# Reshaping a minibinder for a response regulatory domain, swap by swap

The target is a response regulatory domain-containing protein from the PVC group of bacteria, and the binder is a 74-residue minibinder.

Target sequence: MSKITVEAIRILLIEDDEEDVLLAQRALTKGNIWNKVDVVRNGQEALDYLYHRNQYADKDAFPLPGLILLDLSLPGIDGRDVLEKLQQDPERKQIPIAIVSTSDYEKDIEFGRAHGVQHYIIKPAQPENIMMAIGEISKFRVILGNVT

Starting binder: RELFFRYFPSKDPDSPYGGVILSRADRDEFADELERFLRARGVDIDDPDAPIDEDAVMALFRRFSARVRRRRAQ

A model of the two together, with the target as the first chain:
């Protein structure tokens, strides 16, 4: 069946700090951004979500996001592993990523740039910053993919 | 193969992304309208390489969104 599916873009927030999660969620609400936001708290959960594994196996409940907000300050190097893995995947590397950072320091920008990320949000995330990132990223996609 | 139209829901009518939050029924309605629109223009929806005019699809979505907003205002 070739029927078209219409859905709102899902936002995936990769962030381990509860306060930062709440601030990002509030910023989205204040900015009139009504997208459903799924939260994962480490790189392994992020990969499980993105590859439909374990608790995220149900693709209808956890569809691929149309925007990833990635905090590189995750424990260990999990955030960097996630970014590297996505860059090796032709389908998933097309998902827009914005890095969320405590500062606009060269190290985070350099790493993101080396891995194809061009948008950065300084914490605490403000509605205006998230809205600008959304506005600069292609928001409408027609995707052809396998259903098996 | 599956064809998706993904949108940014917003209550702001000045949003460049449609300015609408679609109910499930609205999404199903637009899906049918979009399919008819593409077929009327000769697009083979079953062909993964068929080109899709994204600007035309966005224009269709904006007209649809305005129609939904008008229905809700009544």
């Amino acid at each position: 069946m070739s029927k078209i599916t219409v859905e709102a873009i899902r936002i995936l927030l990769i962030e381990d700090d509860e306060e930062d999660v709440l601030l990002a969620q509030r910023a989205l609400t204040k900015g009139n951004i009504w997208n459903k936001v799924d939260v994962v708290r480490n790189g392994q959960e992020a990969l499980d979500y993105l590859y439909h594994r374990n608790q995220y196996a149900d693709k209808d409940a956890f569809p691929l996001p149309g925007l990833i907000l990635l905090d590189l300050s995750l424990p260990g190097i999990d955030g960097r592993d996630v970014l590297e893995k996505l860059q090796q995947d032709p389908e998933r590397k097309q998902i827009p990523i914005a890095i969320v950072s405590t500062s606009d320091y060269e190290k985070d920008i350099e790493f993101g740039r080396a891995h194809g990320v061009q948008h950065y949000i300084i914490k605490p995330a403000q509605p205006e910053n998230i809205m600008m990132a959304i506005g600069e990223i292609s928001k409408f996609r027609v995707i052809l993919g396998n259903v098996t | 193969r599956e064809l998706f139209f993904r949108y940014f829901p917003s209550k702001d009518p000045d949003s460049p992304y449609g300015g609408v939050i679609l109910s499930r029924a609205d999404r199903d309605e637009f899906a049918d309208e979009l399919e008819r629109f593409l077929r009327a223009r000769g697009v083979d929806i079953d062909d993964p390489d068929a080109p899709i005019d994204e600007d035309a699809v966005m224009a269709l979505f904006r007209r649809f969104s305005a129609r939904v907003r008008r229905r809700r205002a009544q």

The site takes in two target strands, Ile4 to Ala8 and Phe140 to Gly145, and the nearby Asn32 to Asn35 loop. The binder's first strand makes backbone hydrogen bonds with both strands, while its first helix rests on the target's Ile4 and Val6.

Every structure and outcome here is computed rather than measured. Swaps are always in the binder, and each mutant is compared with the baseline, the best design up to that point.

## Mutant 1

Would Phe5Glu + Glu35Lys hurt the binder's grip on the target? Yes, predicted binding is far weaker.

In the baseline, the binder's Phe5 lies against the target's Val6, and its helical Glu35 against the target's Ile4. The mutant cannot be placed reliably, so its contacts are unknown. Putting a charge beside greasy Val6 is a plausible cost, though either swap could be responsible.

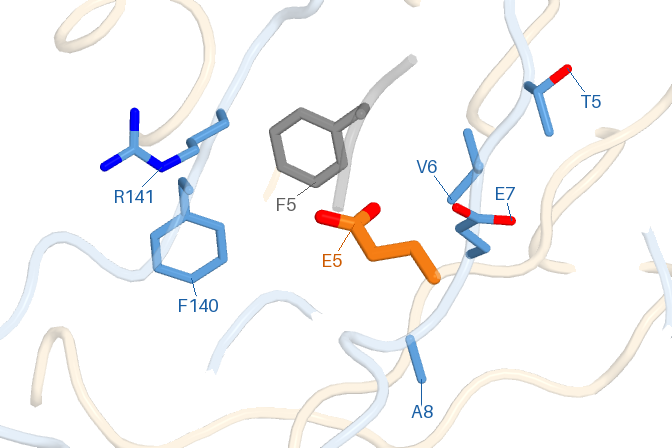
Phe5Glu laid onto the earlier design's pose near the target's Thr5 to Ala8, with the old side chain gray, the new one orange and target residues blue. Throughout, dashed lines are the polar contacts of just the one model drawn; the text counts only contacts that most of the models share.

## Mutant 2

True or false: Phe4His + Tyr17Arg + Ala31Met would outperform the baseline. False, it is predicted to fall far short.

The original residues touch separate parts of the target: Phe4 meets Thr5 and Glu7, Tyr17 meets Lys139, and Ala31 meets Ile4. Arginine could repel that lysine, and methionine could crowd the helix contact, but without a trustworthy pose these remain guesses.

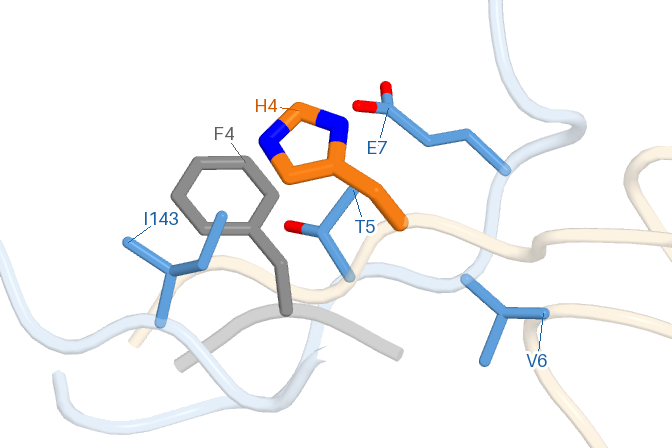
Phe4His laid onto the earlier design's pose, with the target's Thr5, Glu7 and Ile143.

## Mutant 3

Does Phe4Ile + Pro9Gln help or hurt? It helps predicted binding, and becomes the baseline.

The binder's Ile4, a branched residue well suited to strands, keeps phenylalanine's contacts. In the following loop, Gln9 adds hydrogen bonds to the target's Trp34 and Asn35. Glutamine has a backbone NH and a polar side chain, both missing in proline, which may explain the gain, although neither swap is tested alone.

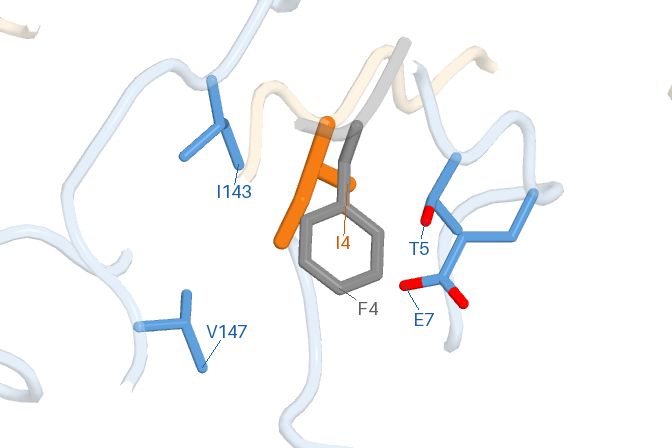
Phe4Ile with the target's Thr5, Glu7 and Ile143.

## Mutant 4

Imagine a binder that differs from the baseline only by Tyr7Arg + Glu54Arg. How would its affinity compare? It is predicted to be far lower.

The binder's Arg7 keeps its backbone hydrogen bonds but loses tyrosine's packing on the target's Val6, Glu7 and Ala8. On the binder's second helix, Arg54 trades contact with the target's Phe140 for a hydrogen bond to the Val142 backbone. Strand pairing apparently needs side-chain packing to support it.

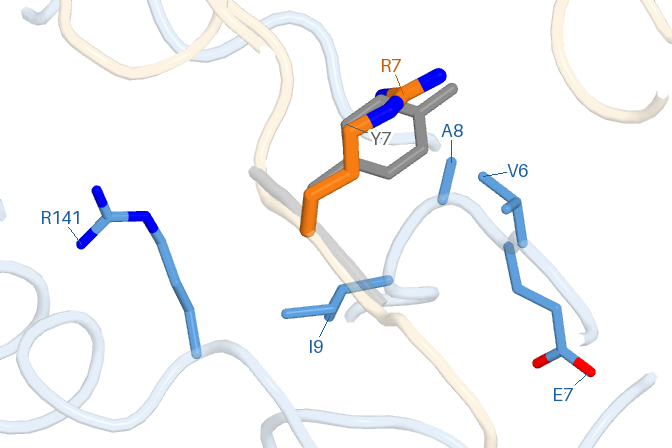
Tyr7Arg with the target's Val6 to Ile9.

## Mutant 5

Would Tyr17Gly + Glu35Asp loosen the binder's hold? Yes, the modelled binding weakens.

Glycine has no side chain to replace the loop tyrosine's contacts, now with the target's Ile33 and Ser138. The binder's Asp35 still touches the target's Ile4, but loses the hydrogen bonds to Ser2 and Lys3, perhaps because it is shorter than glutamate.

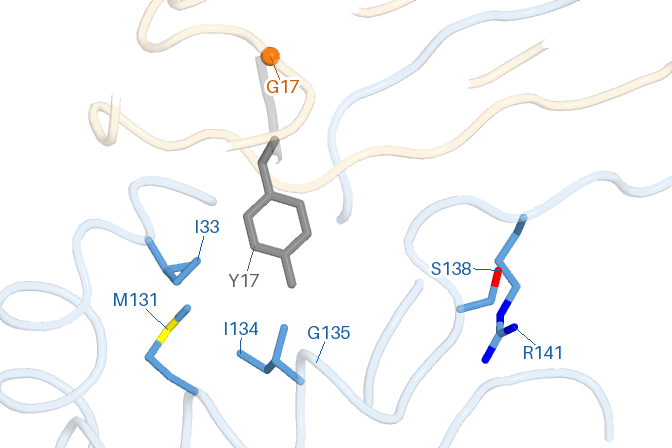
Tyr17Gly with the target's Ile33, Ile134 and Ser138.

## Mutant 6

True or false: Glu2Tyr + Arg27Leu would beat the baseline. False, it is expected to bind less well.

The binder's Tyr2 stays paired with the target's Gly145 but gives up glutamate's hydrogen bond to Thr5 and its contact with Val147. Leu27, on the binder's helix, touches the target's Val6 just as arginine does. That makes position 2 the likelier culprit.

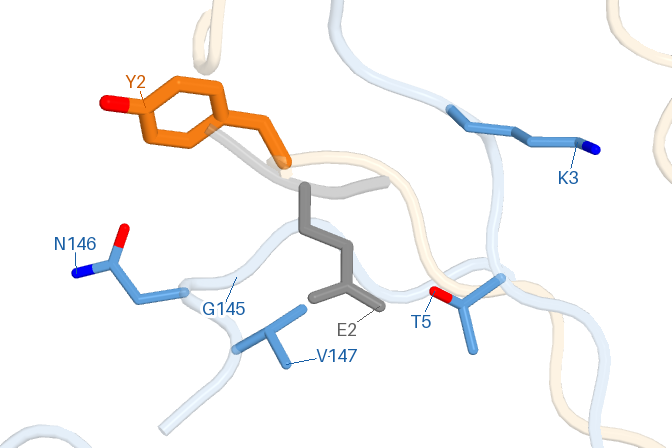
Glu2Tyr with the target's Thr5, Gly145 and Val147.

## Mutant 7

Does Lys11Pro + Glu54Gln help or hurt? It helps in the predictions, and both swaps carry forward.

The binder's Pro11 keeps lysine's contact with the target's Trp34, while Gln54 shifts from the target's Phe140 to Val142. These contacts offer little explanation. Proline may stiffen the loop, and a neutral amide may sit more comfortably than a charge beside nonpolar residues.

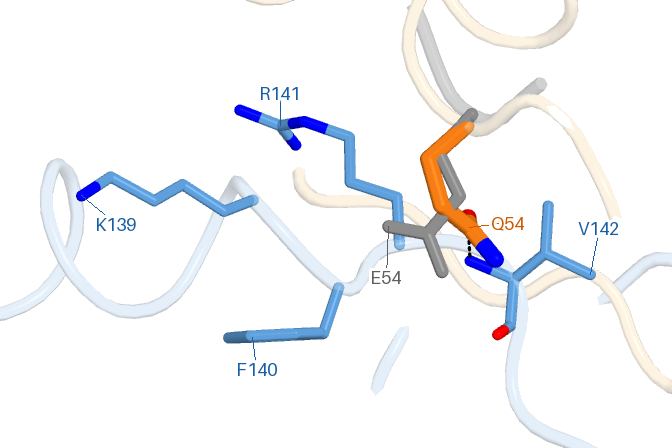
Glu54Gln with the target's Phe140 and Val142.

## Mutant 8

Picture the baseline carrying Arg1Tyr + Tyr7Lys. Where would its affinity land? Far lower, by prediction.

The binder's terminal Tyr1 makes fuller contact with the target's Asn146. Lys7, however, behaves like the earlier arginine, keeping the backbone bonds while losing the packing on the target's Val6 to Ala8. The repetition suggests that a flexible, charged chain is a poor substitute for this ring.

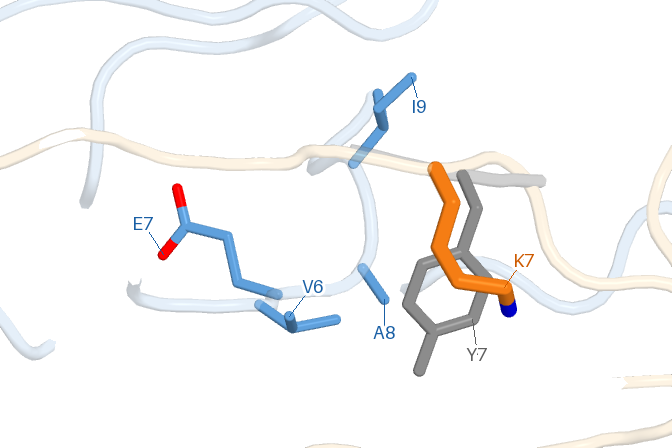
Tyr7Lys with the target's Val6 to Ile9.

## Mutant 9

Would Glu2Arg + Arg6Gln + Arg27Glu weaken the binder's grip? No, predicted binding holds about steady, so the baseline stays.

The binder's Gln6 replaces a salt bridge to the target's Glu7 with hydrogen bonds to Glu7 and Arg141. Despite their reversed charges, Arg2 still bonds to the target's Thr5 and Glu27 still touches its Val6. The salt bridge looks replaceable.

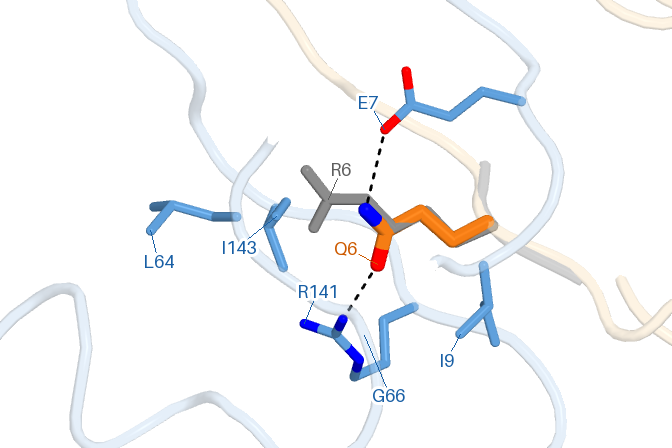
Arg6Gln with the target's Glu7, Ile9 and Arg141.

## Mutant 10

True or false: Phe8Ile + Tyr17Arg would bind better than the baseline. False, it is modelled to bind worse.

The binder's Phe8 spans a greasy patch formed by the target's Ile9, Ile33, Leu67 and Ile134. The smaller isoleucine picks up Ser138 there but loses Ile33 and Leu67. Arg17 abandons tyrosine's contacts with the target's Ile33 and Arg141, only grazing Met131 and Gly135. Either lost ring could matter.

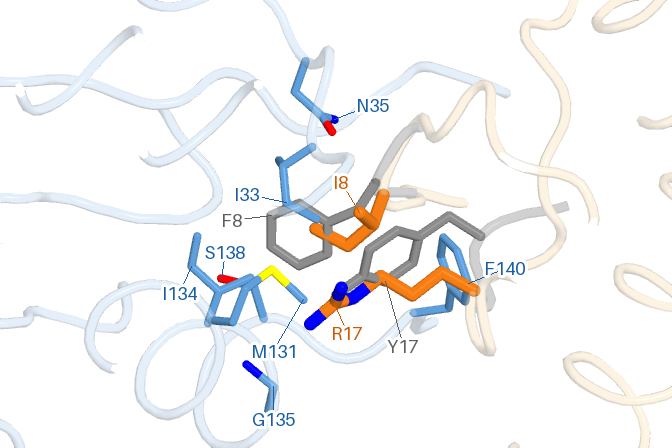
Phe8Ile + Tyr17Arg with the target's Ile33, Met131, Ile134 and Ser138.

## Mutant 11

Does Ile4Thr + Tyr17Trp help or hurt? Neither: the prediction is about level, and the baseline stands.

Threonine is branched like isoleucine and keeps the packing on the target's Thr5 and Glu7, while its backbone pairs with Ile143. The binder's Trp17 settles against the target's Ser138. Each swap preserves the general shape of its side chain, which may be why the pair is tolerated.

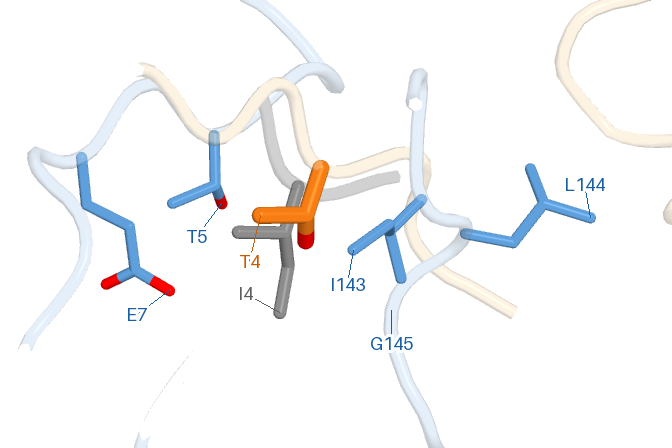
Ile4Thr with the target's Thr5, Glu7 and Ile143.

## Mutant 12

Suppose the only changes are Arg6Phe + Ser15Ala. How would affinity compare? The computed affinity is lower.

The binder's Phe6 covers the same target residues as arginine, Glu7, Ile9 and Ile143, but offers neither a salt bridge nor glutamine's hydrogen bonds. Its loop residue Ala15 loses touch with the target's Asn32. Leaving Glu7 without a polar partner here plausibly contributes.

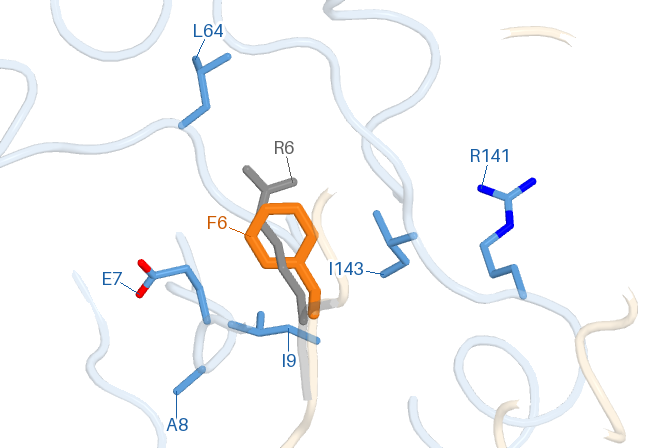
Arg6Phe with the target's Glu7, Ile9 and Ile143.

## Mutant 13

Would Phe8Ser + Pro48Phe hurt the binder's grip? Yes, it is predicted to weaken greatly.

The binder's small, polar Ser8 leaves the greasy patch altogether and touches the target's Phe140 instead. Binder position 48 makes no lasting target contact before or after, though it could affect the fold. Taken with the isoleucine mutant, this suggests that the patch needs a large nonpolar side chain.

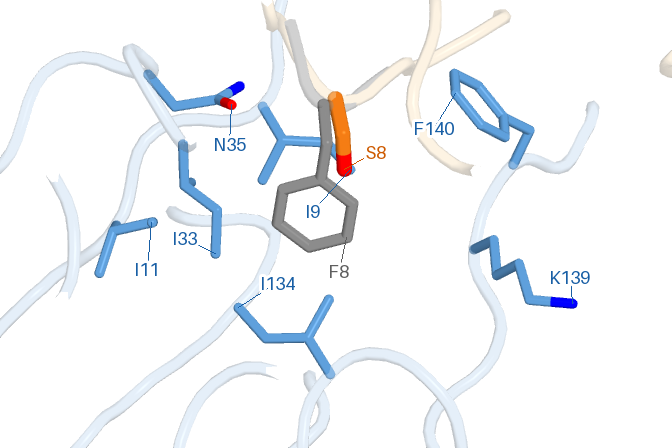
Phe8Ser with the target's Ile9, Ile33, Ile134 and Phe140.

## Mutant 14

True or false: Arg6Gln + Arg27Glu + Ile45Trp would outperform the baseline. True, according to the predictions, and it takes over as baseline.

Gln6 again bonds to the target's Glu7 and Arg141, and Glu27 now bonds to the target's Ala8 backbone. In a binder loop, Trp45 exchanges isoleucine's contact with the target's Lys3 for packing on Met1 and Ile4 and a hydrogen bond to the Ser2 backbone.

Tryptophan's broad ring and NH suit that mixed surface. It is a likely contributor, since the other two swaps only tied in mutant 9, but that mutant also carried Glu2Arg.

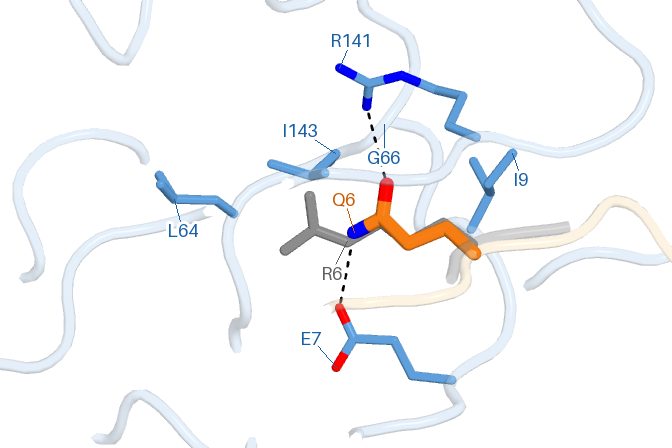
Arg6Gln with the target's Glu7, Arg141 and Ile143.

## Mutant 15

Does Glu35Ala + Ala59Arg + Leu60Ala help or hurt? Neither, as modelled, so the baseline remains.

The binder's Ala35 only brushes the target's Ile4, and positions 59 and 60 on its second helix have no steady target contact either way. Glu35 had already lost its hydrogen bonds to the target when Trp45 arrived, so it may have little left to give up.

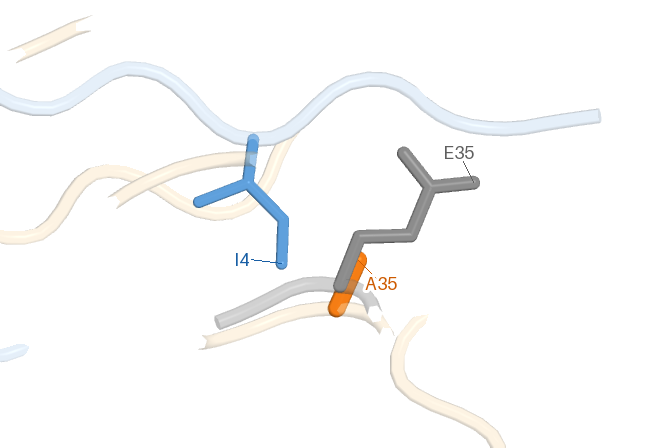
Glu35Ala with the target's Ile4.

## Mutant 16

Imagine adding Tyr7Met + Arg39Gln + Trp45Leu to the baseline. What happens to affinity? It is expected to drop.

Unlike arginine or lysine, the binder's Met7 keeps the packing on the target's Val6 to Ala8. The visible losses lie at the target's N-terminus: Gln39 lets go of Met1, and Leu45 gives up Met1, Ser2 and Ile4, merely skimming Lys3. This fits a role for Trp45 without isolating it.

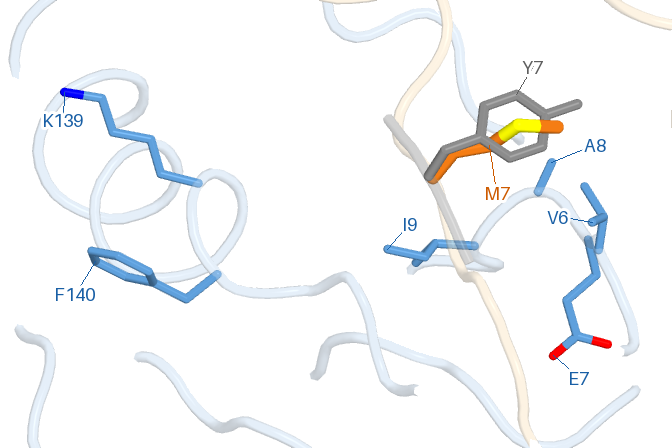
Tyr7Met with the target's Val6 to Ile9.

## Mutant 17

Would Arg1Met + Glu2Arg loosen the binder's hold? Yes, predicted binding is weaker.

The binder's Met1 adds packing on the target's Leu144, but Arg2 loses the hydrogen bond to the target's Thr5, and some backbone pairing disappears further along. Arg2 kept that bond in mutant 9, which tied, so the bond may matter more than the charge.

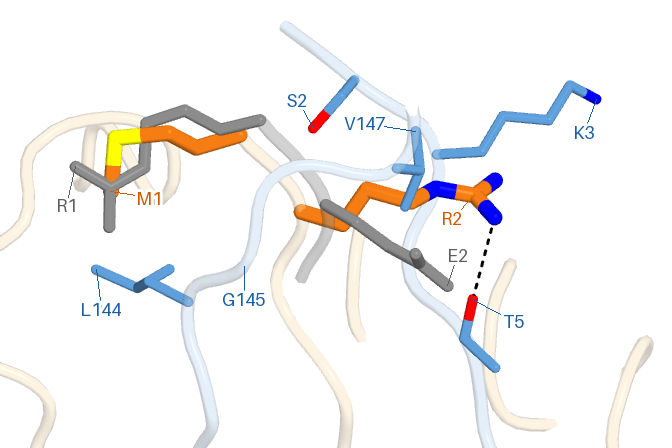
Arg1Met + Glu2Arg with the target's Thr5, Leu144 and Val147.

## The best design

Mutant 14 finishes on top, with a confidently modelled interface and far better predicted binding than the starting binder. It carries Phe4Ile + Arg6Gln + Pro9Gln + Lys11Pro + Arg27Glu + Ile45Trp + Glu54Gln.

Final binder: RELIFQYFQSPDPDSPYGGVILSRADEDEFADELERFLRARGVDWDDPDAPIDQDAVMALFRRFSARVRRRRAQ

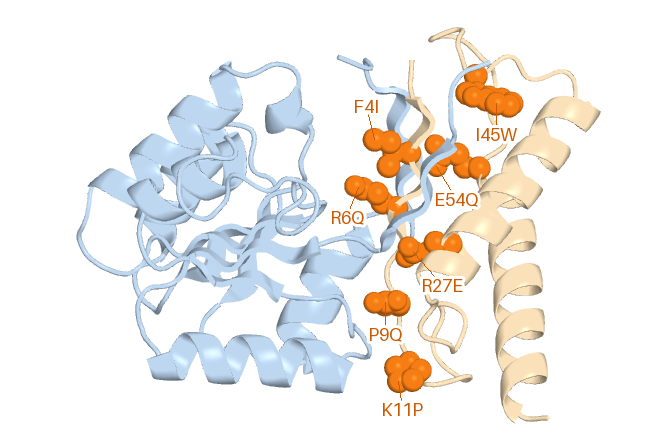
The final complex, with the target pale blue, the binder pale orange and side chains that differ from the start as orange spheres.

## What this target wants

The predictions favor a binder strand that pairs with both target strands and backs that pairing with nonpolar side chains. Binder Phe5 and Tyr7 cover the target's Val6, and Phe8 fills the patch around the target's Ile9, Ile33, Leu67 and Ile134. Binder position 4 accepts branched isoleucine or threonine.

Polar contacts appear useful from binder position 2 to the target's Thr5, from position 6 to its Glu7, and from Gln9 to its Trp34 and Asn35. Farther along the binder, the models favor an aromatic at 17, tryptophan at 45 against the target's N-terminus, and Pro11 together with Gln54.

Because every mutant combines swaps, these preferences are inferences. The changes that the predictions argue most strongly against are charges at binder positions 5 and 7 and a small, polar side chain at 8.